# Nanobody substitutions against a bacterial PIN family toxin

The target was the PIN family toxin component of a bacterial toxin-antitoxin system, possibly a single domain of it. The binding site spanned helices and adjoining loops, mixing hydrophobic side chains with polar and charged ones.

Target sequence: MRYAFDTNILVSALLIADSLPAQALAKAETTGIVLYSLPVLAEITEVLSRPKLARYLDEDTTPQFLARISRSWQEVSIIHTIQACRDPKDDKFLELALNGEANVLVTGDKDLLELDPYQGLPILTAADFLQQAQMPRE

Starting nanobody: QLQLVESGGGLVQAGGSMRLSCAASGSVSLNEMGWHRQAPGKQRELVAAIIGGKTSYDDSVKGRFTISRDNTKNTVYLQMNSLKVEDTAVYYCARAEFVFSDKIYWGQGTQVTVSS

Predicted complex (target, then binder):
Amino acid sequence: MRYAFDTNILVSALLIADSLPAQALAKAETTGIVLYSLPVLAEITEVLSRPKLARYLDEDTTPQFLARISRSWQEVSIIHTIQACRDPKDDKFLELALNGEANVLVTGDKDLLELDPYQGLPILTAADFLQQAQMPRE
Amino acid sequence: QLQLVESGGGLVQAGGSMRLSCAASGSVSLNEMGWHRQAPGKQRELVAAIIGGKTSYDDSVKGRFTISRDNTKNTVYLQMNSLKVEDTAVYYCARAEFVFSDKIYWGQGTQVTVSS
């Protein structure tokens, strides 16, 4: 199984132990491969460097998270761009998911969720993702 | 719309203790919650903040104030011990959006007055 996540889910998973985002990310990492793109990685890096977040993080947390991404997740090259979201900054998550052939995009963003399914891509909340039975890969 | 309602303020002698409460009208479990204060003639300043189990404090209150939360009640608390006259201010509960916005939702505030 191939999974895409929006940045807010990933940051919440990192900061809030035992949260639904944290459980969703753990499920994805144990049952398949999490995808990232350079635009998404850049956004993660920028958000985690913000002073209001950095005060909650040990010095090693961000480097360890970025190293985990580099070692264990799969980089996706963005070849086909998408213009579908009300906020164009969110198009990168559809681009990641479709260029990466994700089986699901996990997000809490209502504007993304309203596009479900997008060109056959299921778009789910962390709660709905966690409630789904694991399906064999086709 | 989300509402934040503070309670627990009032008059207290220096060296005393007080507990503030902030009830939210909806879930705040994935949000940073905080207490800010504004003394007369000063800018509003962050006092304490919490997200998940992680806390942050202004240096002027470390060791004296404790922020905590009860997500089942959508409520955040500020326990204030060893109060000083300098702690006199209006205290505001705040909810911050975390990743994509600098938007902060404010309560109406509660007055804390510390007498010598």
């Amino acid at each position: 199984m191939r999974y895409a996540f929006d940045t807010n889910i990933l940051v919440s998973a990192l900061l809030i132990a035992d949260s639904l985002p944290a459980q969703a990310l753990a499920k994805a990492e144990t049952t398949g491969i999490v995808l990232y793109s350079l635009p998404v990685l850049a956004e993660i890096t920028e958000v985690l460097s913000r002073p209001k977040l950095a005060r909650y993080l040990d010095e090693d947390t961000t480097p360890q998270f970025l190293a985990r991404i580099s070692r264990s997740w799969q980089e996706v090259s963005i070849i086909h761009t998408i213009q579908a979201c009300r906020d164009p900054k969110d198009d990168k998550f559809l681009e990641l998911a479709l260029n990466g052939e994700a089986n699901v995009l996990v997000t809490g963003d209502k504007d993304l969720l309203e596009l479900d399914p997008y060109q056959g891509l299921p778009i789910l909340t962390a709660a709905d993702f966690l409630q789904q039975a694991q399906m064999p890969r086709e | 719309q989300l509402q934040l309602v503070e309670s627990g303020g009032g008059l207290v002698q220096a060296g005393g203790s007080m507990r503030l409460s902030c009830a939210a009208s909806g879930s705040v479990s994935l949000n940073e919650m905080g207490w800010h204060r504004q003394a007369p003639g000063k800018q509003r300043e962050l006092v304490a903040a919490i997200i998940g189990g992680k806390t942050s404090y202004d240096d002027s209150v470390k060791g004296r104030f404790t922020i905590s939360r009860d997500n089942t009640k959508n409520t955040v608390y500020l326990q204030m011990n060893s109060l000083k006259v300098e702690d006199t201010a209006v205290y505001y509960c705040a909810r911050a959006e975390f990743v994509f916005s600098d938007k902060i939702y404010w309560g109406q505030g509660t007055q804390v007055t510390v007498s010598s």

Nothing was measured in a lab: both the structures and the effect of each substitution were computed. Numbering runs sequentially along each chain and follows no antibody scheme.

## 1. F98Y

Compared with the parent sequence (the best design so far, here the starting one), the binder carrying F98Y showed a large loss of predicted affinity. In CDR3, F98 had rested against target L53, whereas the tyrosine variant could not be placed reliably. In that arrangement, the added hydroxyl may have lacked a polar partner.

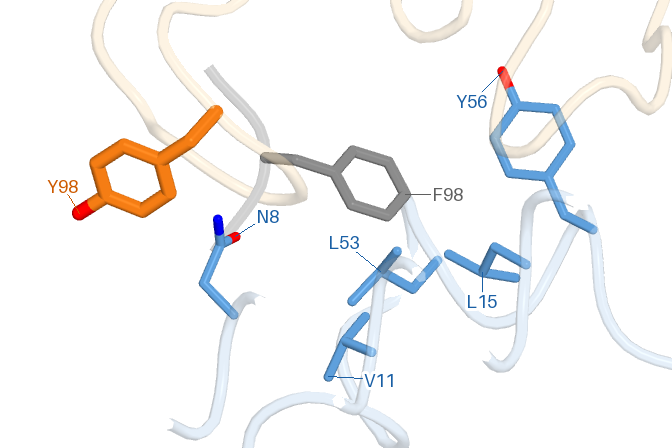
F98Y laid onto the earlier pose near target L15, L53 and Y56, with the old side chain gray, the new one orange and target residues blue. The close-ups each come from a single predicted structure, whose polar contacts are dashed; the description keeps to bonds found in a majority of the models.

## 2. G52L

With G52L, modelled binding got much worse. G52 in CDR2 had only grazed target I16, and leucine left no dependable binding mode. The position probably needed glycine's small size or backbone freedom.

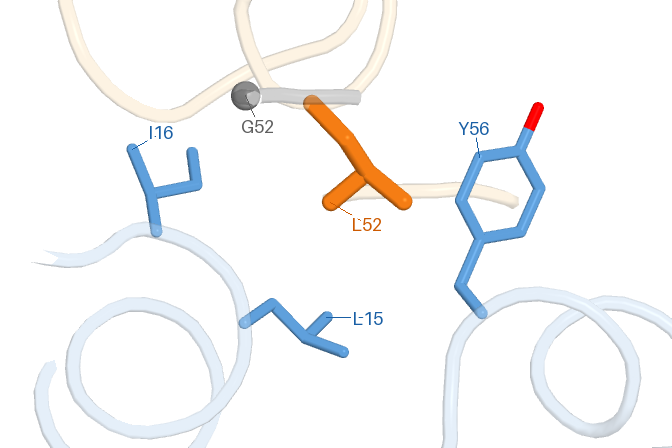
G52L beside target L15, I16 and Y56.

## 3. E32P and F98Y

Introduced together, E32P and F98Y improved predicted affinity, and this variant became the parent sequence. In CDR1, E32 had formed a salt bridge with target R55 and both hydrogen-bonded and packed with Y56. Proline instead lay against target I16. Binder residue 98 left target L53 for I9, P21 and G108.

The whole pose shifted. Binder L30 moved from target I16 and P21 to D18, binder I51 reached L15, and binder K54 gained a salt bridge to D58. The bridge between binder D102 and target K52 disappeared.

Since F98Y alone had fared badly, proline plausibly allowed an orientation that suited tyrosine. E32P was never tested alone, so the gain belonged to the pair.

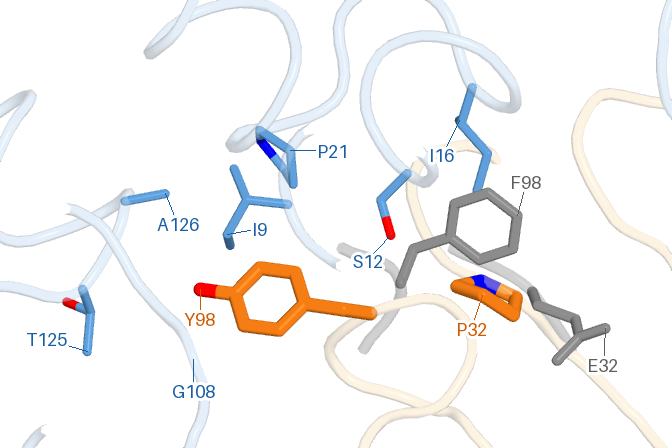
E32P and F98Y, with the old binder laid onto the new pose, near target I9, I16, P21 and G108.

## 4. K54R and S56D

Relative to the parent sequence, the binder with K54R and S56D lost predicted affinity. In CDR2, arginine kept lysine's contact with target Y56 and its salt bridge to D58. Aspartate still lay against target R55 and Y56, but traded serine's hydrogen bond to Y56 for a salt bridge with R55. Exposed salt bridges often barely repay the cost of displacing water, though either substitution could have caused the loss.

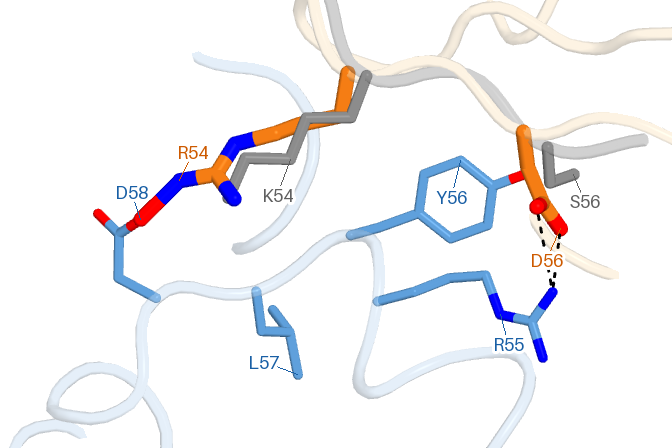
K54R and S56D with target R55, Y56, L57 and D58.

## 5. L30G and S56D

When it came to L30G and S56D, computed binding stayed about where it was, and neither was kept. Glycine reduced CDR1's packing against target D18 to a light touch, while aspartate again paired with target R55. Binder S29 gained a hydrogen bond to D18 and binder V99 reached V11, but binder I51 lost L15. The substitutions may have been individually neutral or may have cancelled out.

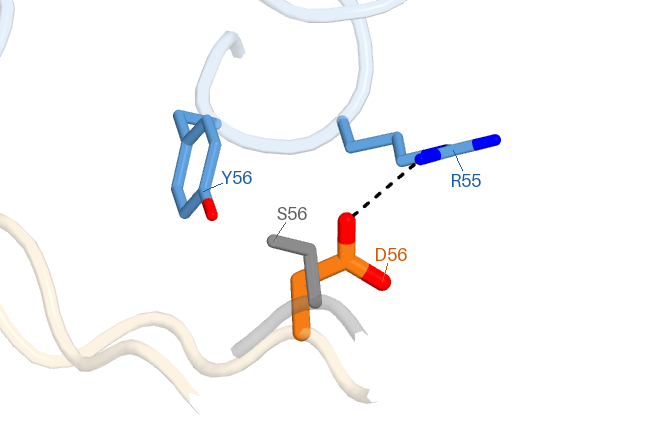
S56D next to target R55 and Y56.

## 6. P32L

Placed in the binder, P32L severely compromised expected affinity. Proline had sat against target I16, and leucine yielded no convincing complex. Hydrophobicity alone was apparently insufficient, suggesting that proline's compact ring or its restraint of CDR1 mattered.

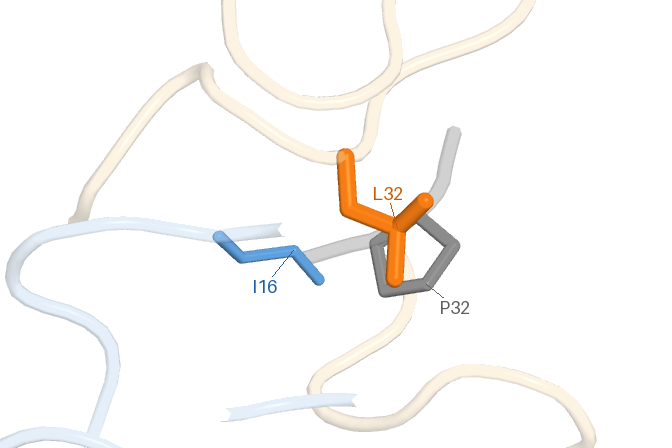
P32L beside target I16.

## 7. S29P and P32Q

Against the parent sequence, the S29P and P32Q variant showed a steep drop in predicted affinity. Binder S29 had brushed target I16 and P32 had packed against it, but the variant found no reliable pose. Losing P32 was a plausible cause given step 6, although a new proline at 29 could also have distorted CDR1.

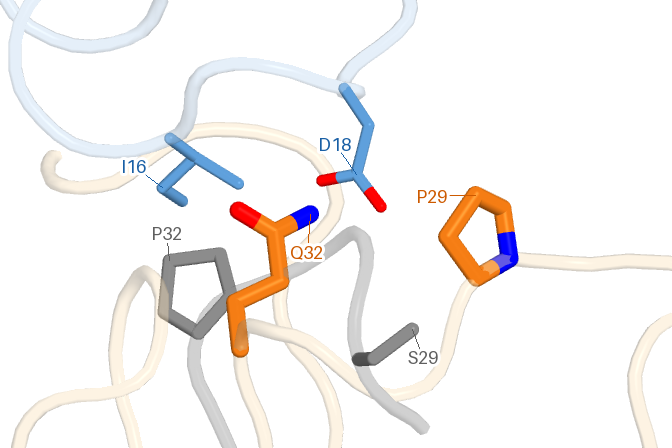
S29P and P32Q near target I16 and D18.

## 8. V99Q

For V99Q, modelled binding became far weaker. In CDR3, V99 had nestled against target S12 and L15, with its backbone hydrogen-bonded to S12. The variant's placement was uncertain, perhaps because the longer, polar glutamine could not fit where a compact nonpolar side chain had.

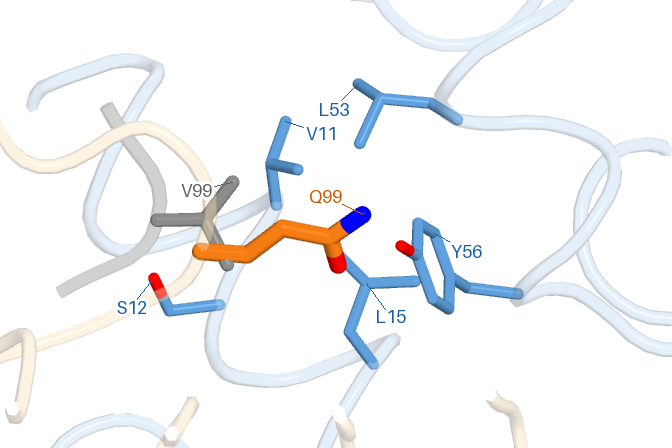
V99Q laid onto the earlier pose near target V11, S12 and L15.

## 9. L30N and Y98H

Together, L30N and Y98H gave a greatly reduced predicted affinity. Binder L30 had contacted target D18, and Y98 had covered I9, P21 and G108. No trustworthy pose remained. The smaller, more polar histidine may have filled that patch poorly, but its effect was not separated from asparagine's.

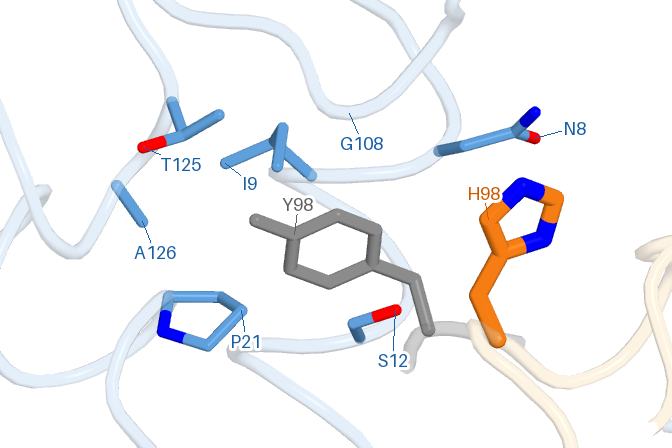
Y98H among target I9, S12, P21 and G108.

## 10. I51L

Next to the parent sequence, the I51L binder showed a large loss of computed affinity. I51 in CDR2 had touched target L15, I16 and Y56 at once, while leucine gave no well-defined complex. The two side chains are isomers, so the position of the branch probably mattered, either for this fit or for the nanobody's own packing.

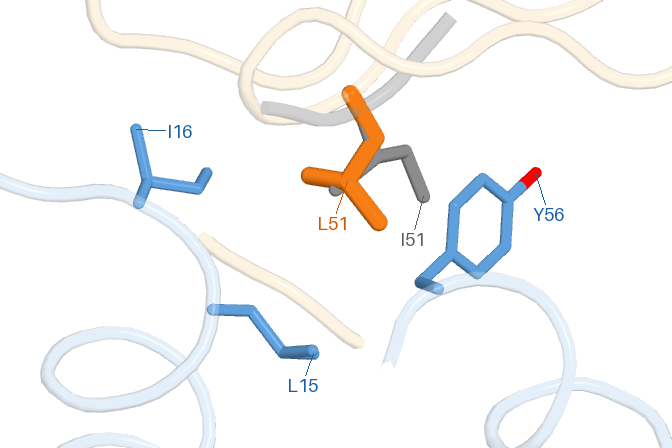
I51L against target L15, I16 and Y56.

## 11. N31G

In the case of N31G, predicted binding got worse. This CDR1 residue only skimmed target I16 before and after, so its own contacts did not explain the result. Binder I51 did lose contact with target L15, possibly an indirect effect of a looser loop.

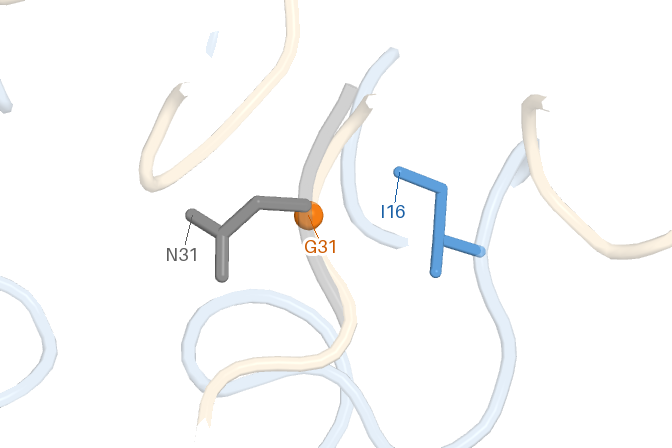
N31G near target I16.

## 12. F100L

Introduced into CDR3, F100L improved modelled affinity and was carried forward. Phenylalanine had packed against target N8, V47 and L53. Leucine kept N8 and L53 and added a backbone hydrogen bond to N8, while binder S56 lost contact with target R55. The smaller hydrophobic side chain may have let the loop settle more comfortably against the helices.

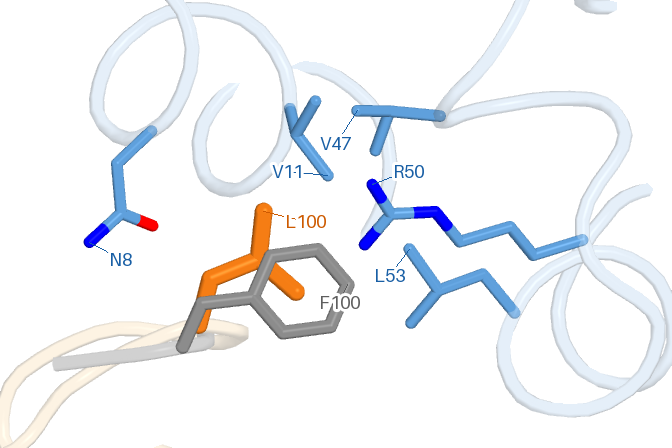
F100L with target N8, V11, V47 and L53.

## 13. V99E

Compared with the updated parent sequence, the V99E binder suffered a major loss of predicted affinity. Valine had contacted target V11, S12 and L15, retaining its backbone bond to S12. Glutamate, like glutamine, left no credible pose. Since the neutral residue had also failed, length or polarity seemed a likelier explanation than charge alone.

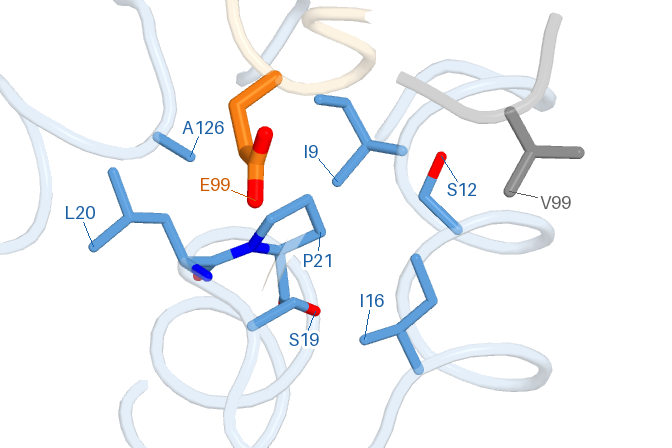
V99E laid onto the earlier pose near target I9, S12, I16 and P21.

## 14. L30G

With L30G alone, expected binding got better, and the substitution joined the parent sequence. Leucine had leaned on target D18 and S19, whereas glycine merely brushed those two and I16. Removing a greasy side chain from a polar loop may have relieved a mismatch. This hinted that S56D had masked a benefit in step 5, although that variant also lacked F100L.

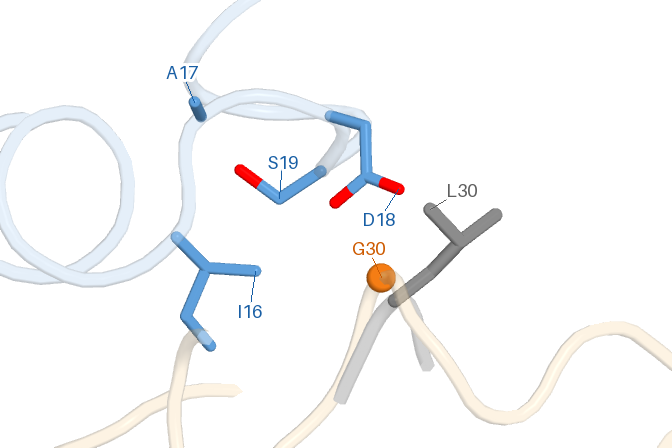
L30G beside target I16, A17, D18 and S19.

## 15. A96D and L100F

Added to the binder, A96D and L100F sharply lowered predicted affinity. In CDR3, A96 had made no consistent target contact, while L100 had packed against N8, V11, V47 and L53. The variant could not be positioned with confidence. Restoring phenylalanine reversed a favorable substitution, and aspartate may have disturbed the loop's base, but their shares were unresolved.

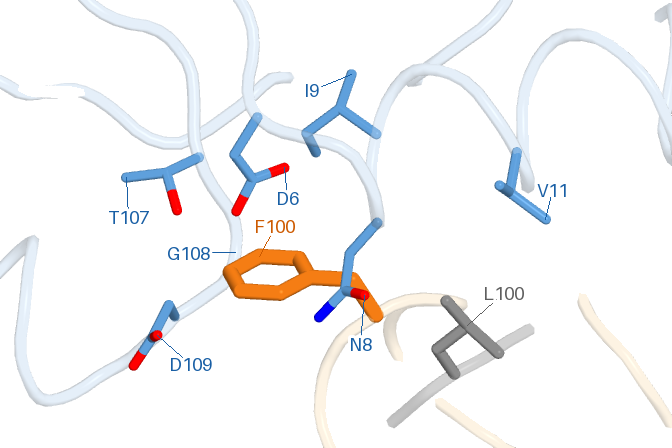
L100F laid onto the earlier pose near target N8, I9, V11 and G108.

## What the predictions favored

The best design came from step 14 and carried L30G, E32P, F98Y and F100L. It ranked far above the start, with a moderately confident predicted interface.

Final sequence: QLQLVESGGGLVQAGGSMRLSCAASGSVSGNPMGWHRQAPGKQRELVAAIIGGKTSYDDSVKGRFTISRDNTKNTVYLQMNSLKVEDTAVYYCARAEYVLSDKIYWGQGTQVTVSS

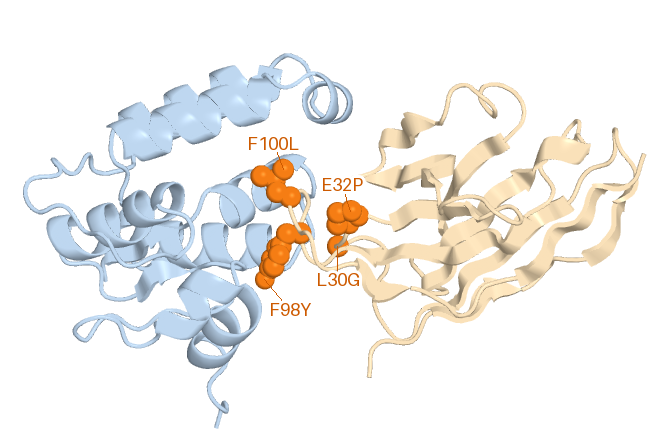
The final complex, with the target pale blue, the binder pale orange and side chains that differ from the start as orange spheres.

The predictions favored closely fitted, largely hydrophobic contacts. In CDR3, that meant tyrosine at 98 against target I9, P21 and G108, compact valine at 99 against V11, S12, L15 and I16, and leucine at 100 against N8, V11, V47 and L53. CDR1 did best with proline at 32 on target I16, adopted together with Y98, and glycine at 30 beside the polar loop. In CDR2, isoleucine at 51 spanned target L15, I16 and Y56, lysine at 54 paired with D58, and serine at 56 hydrogen-bonded to Y56.

In the binder, the predictions argued against long polar residues at 99, leucine at 32, 51 or 52, and glycine at 31. An extra salt bridge to target R55 brought no net gain in either combination tried.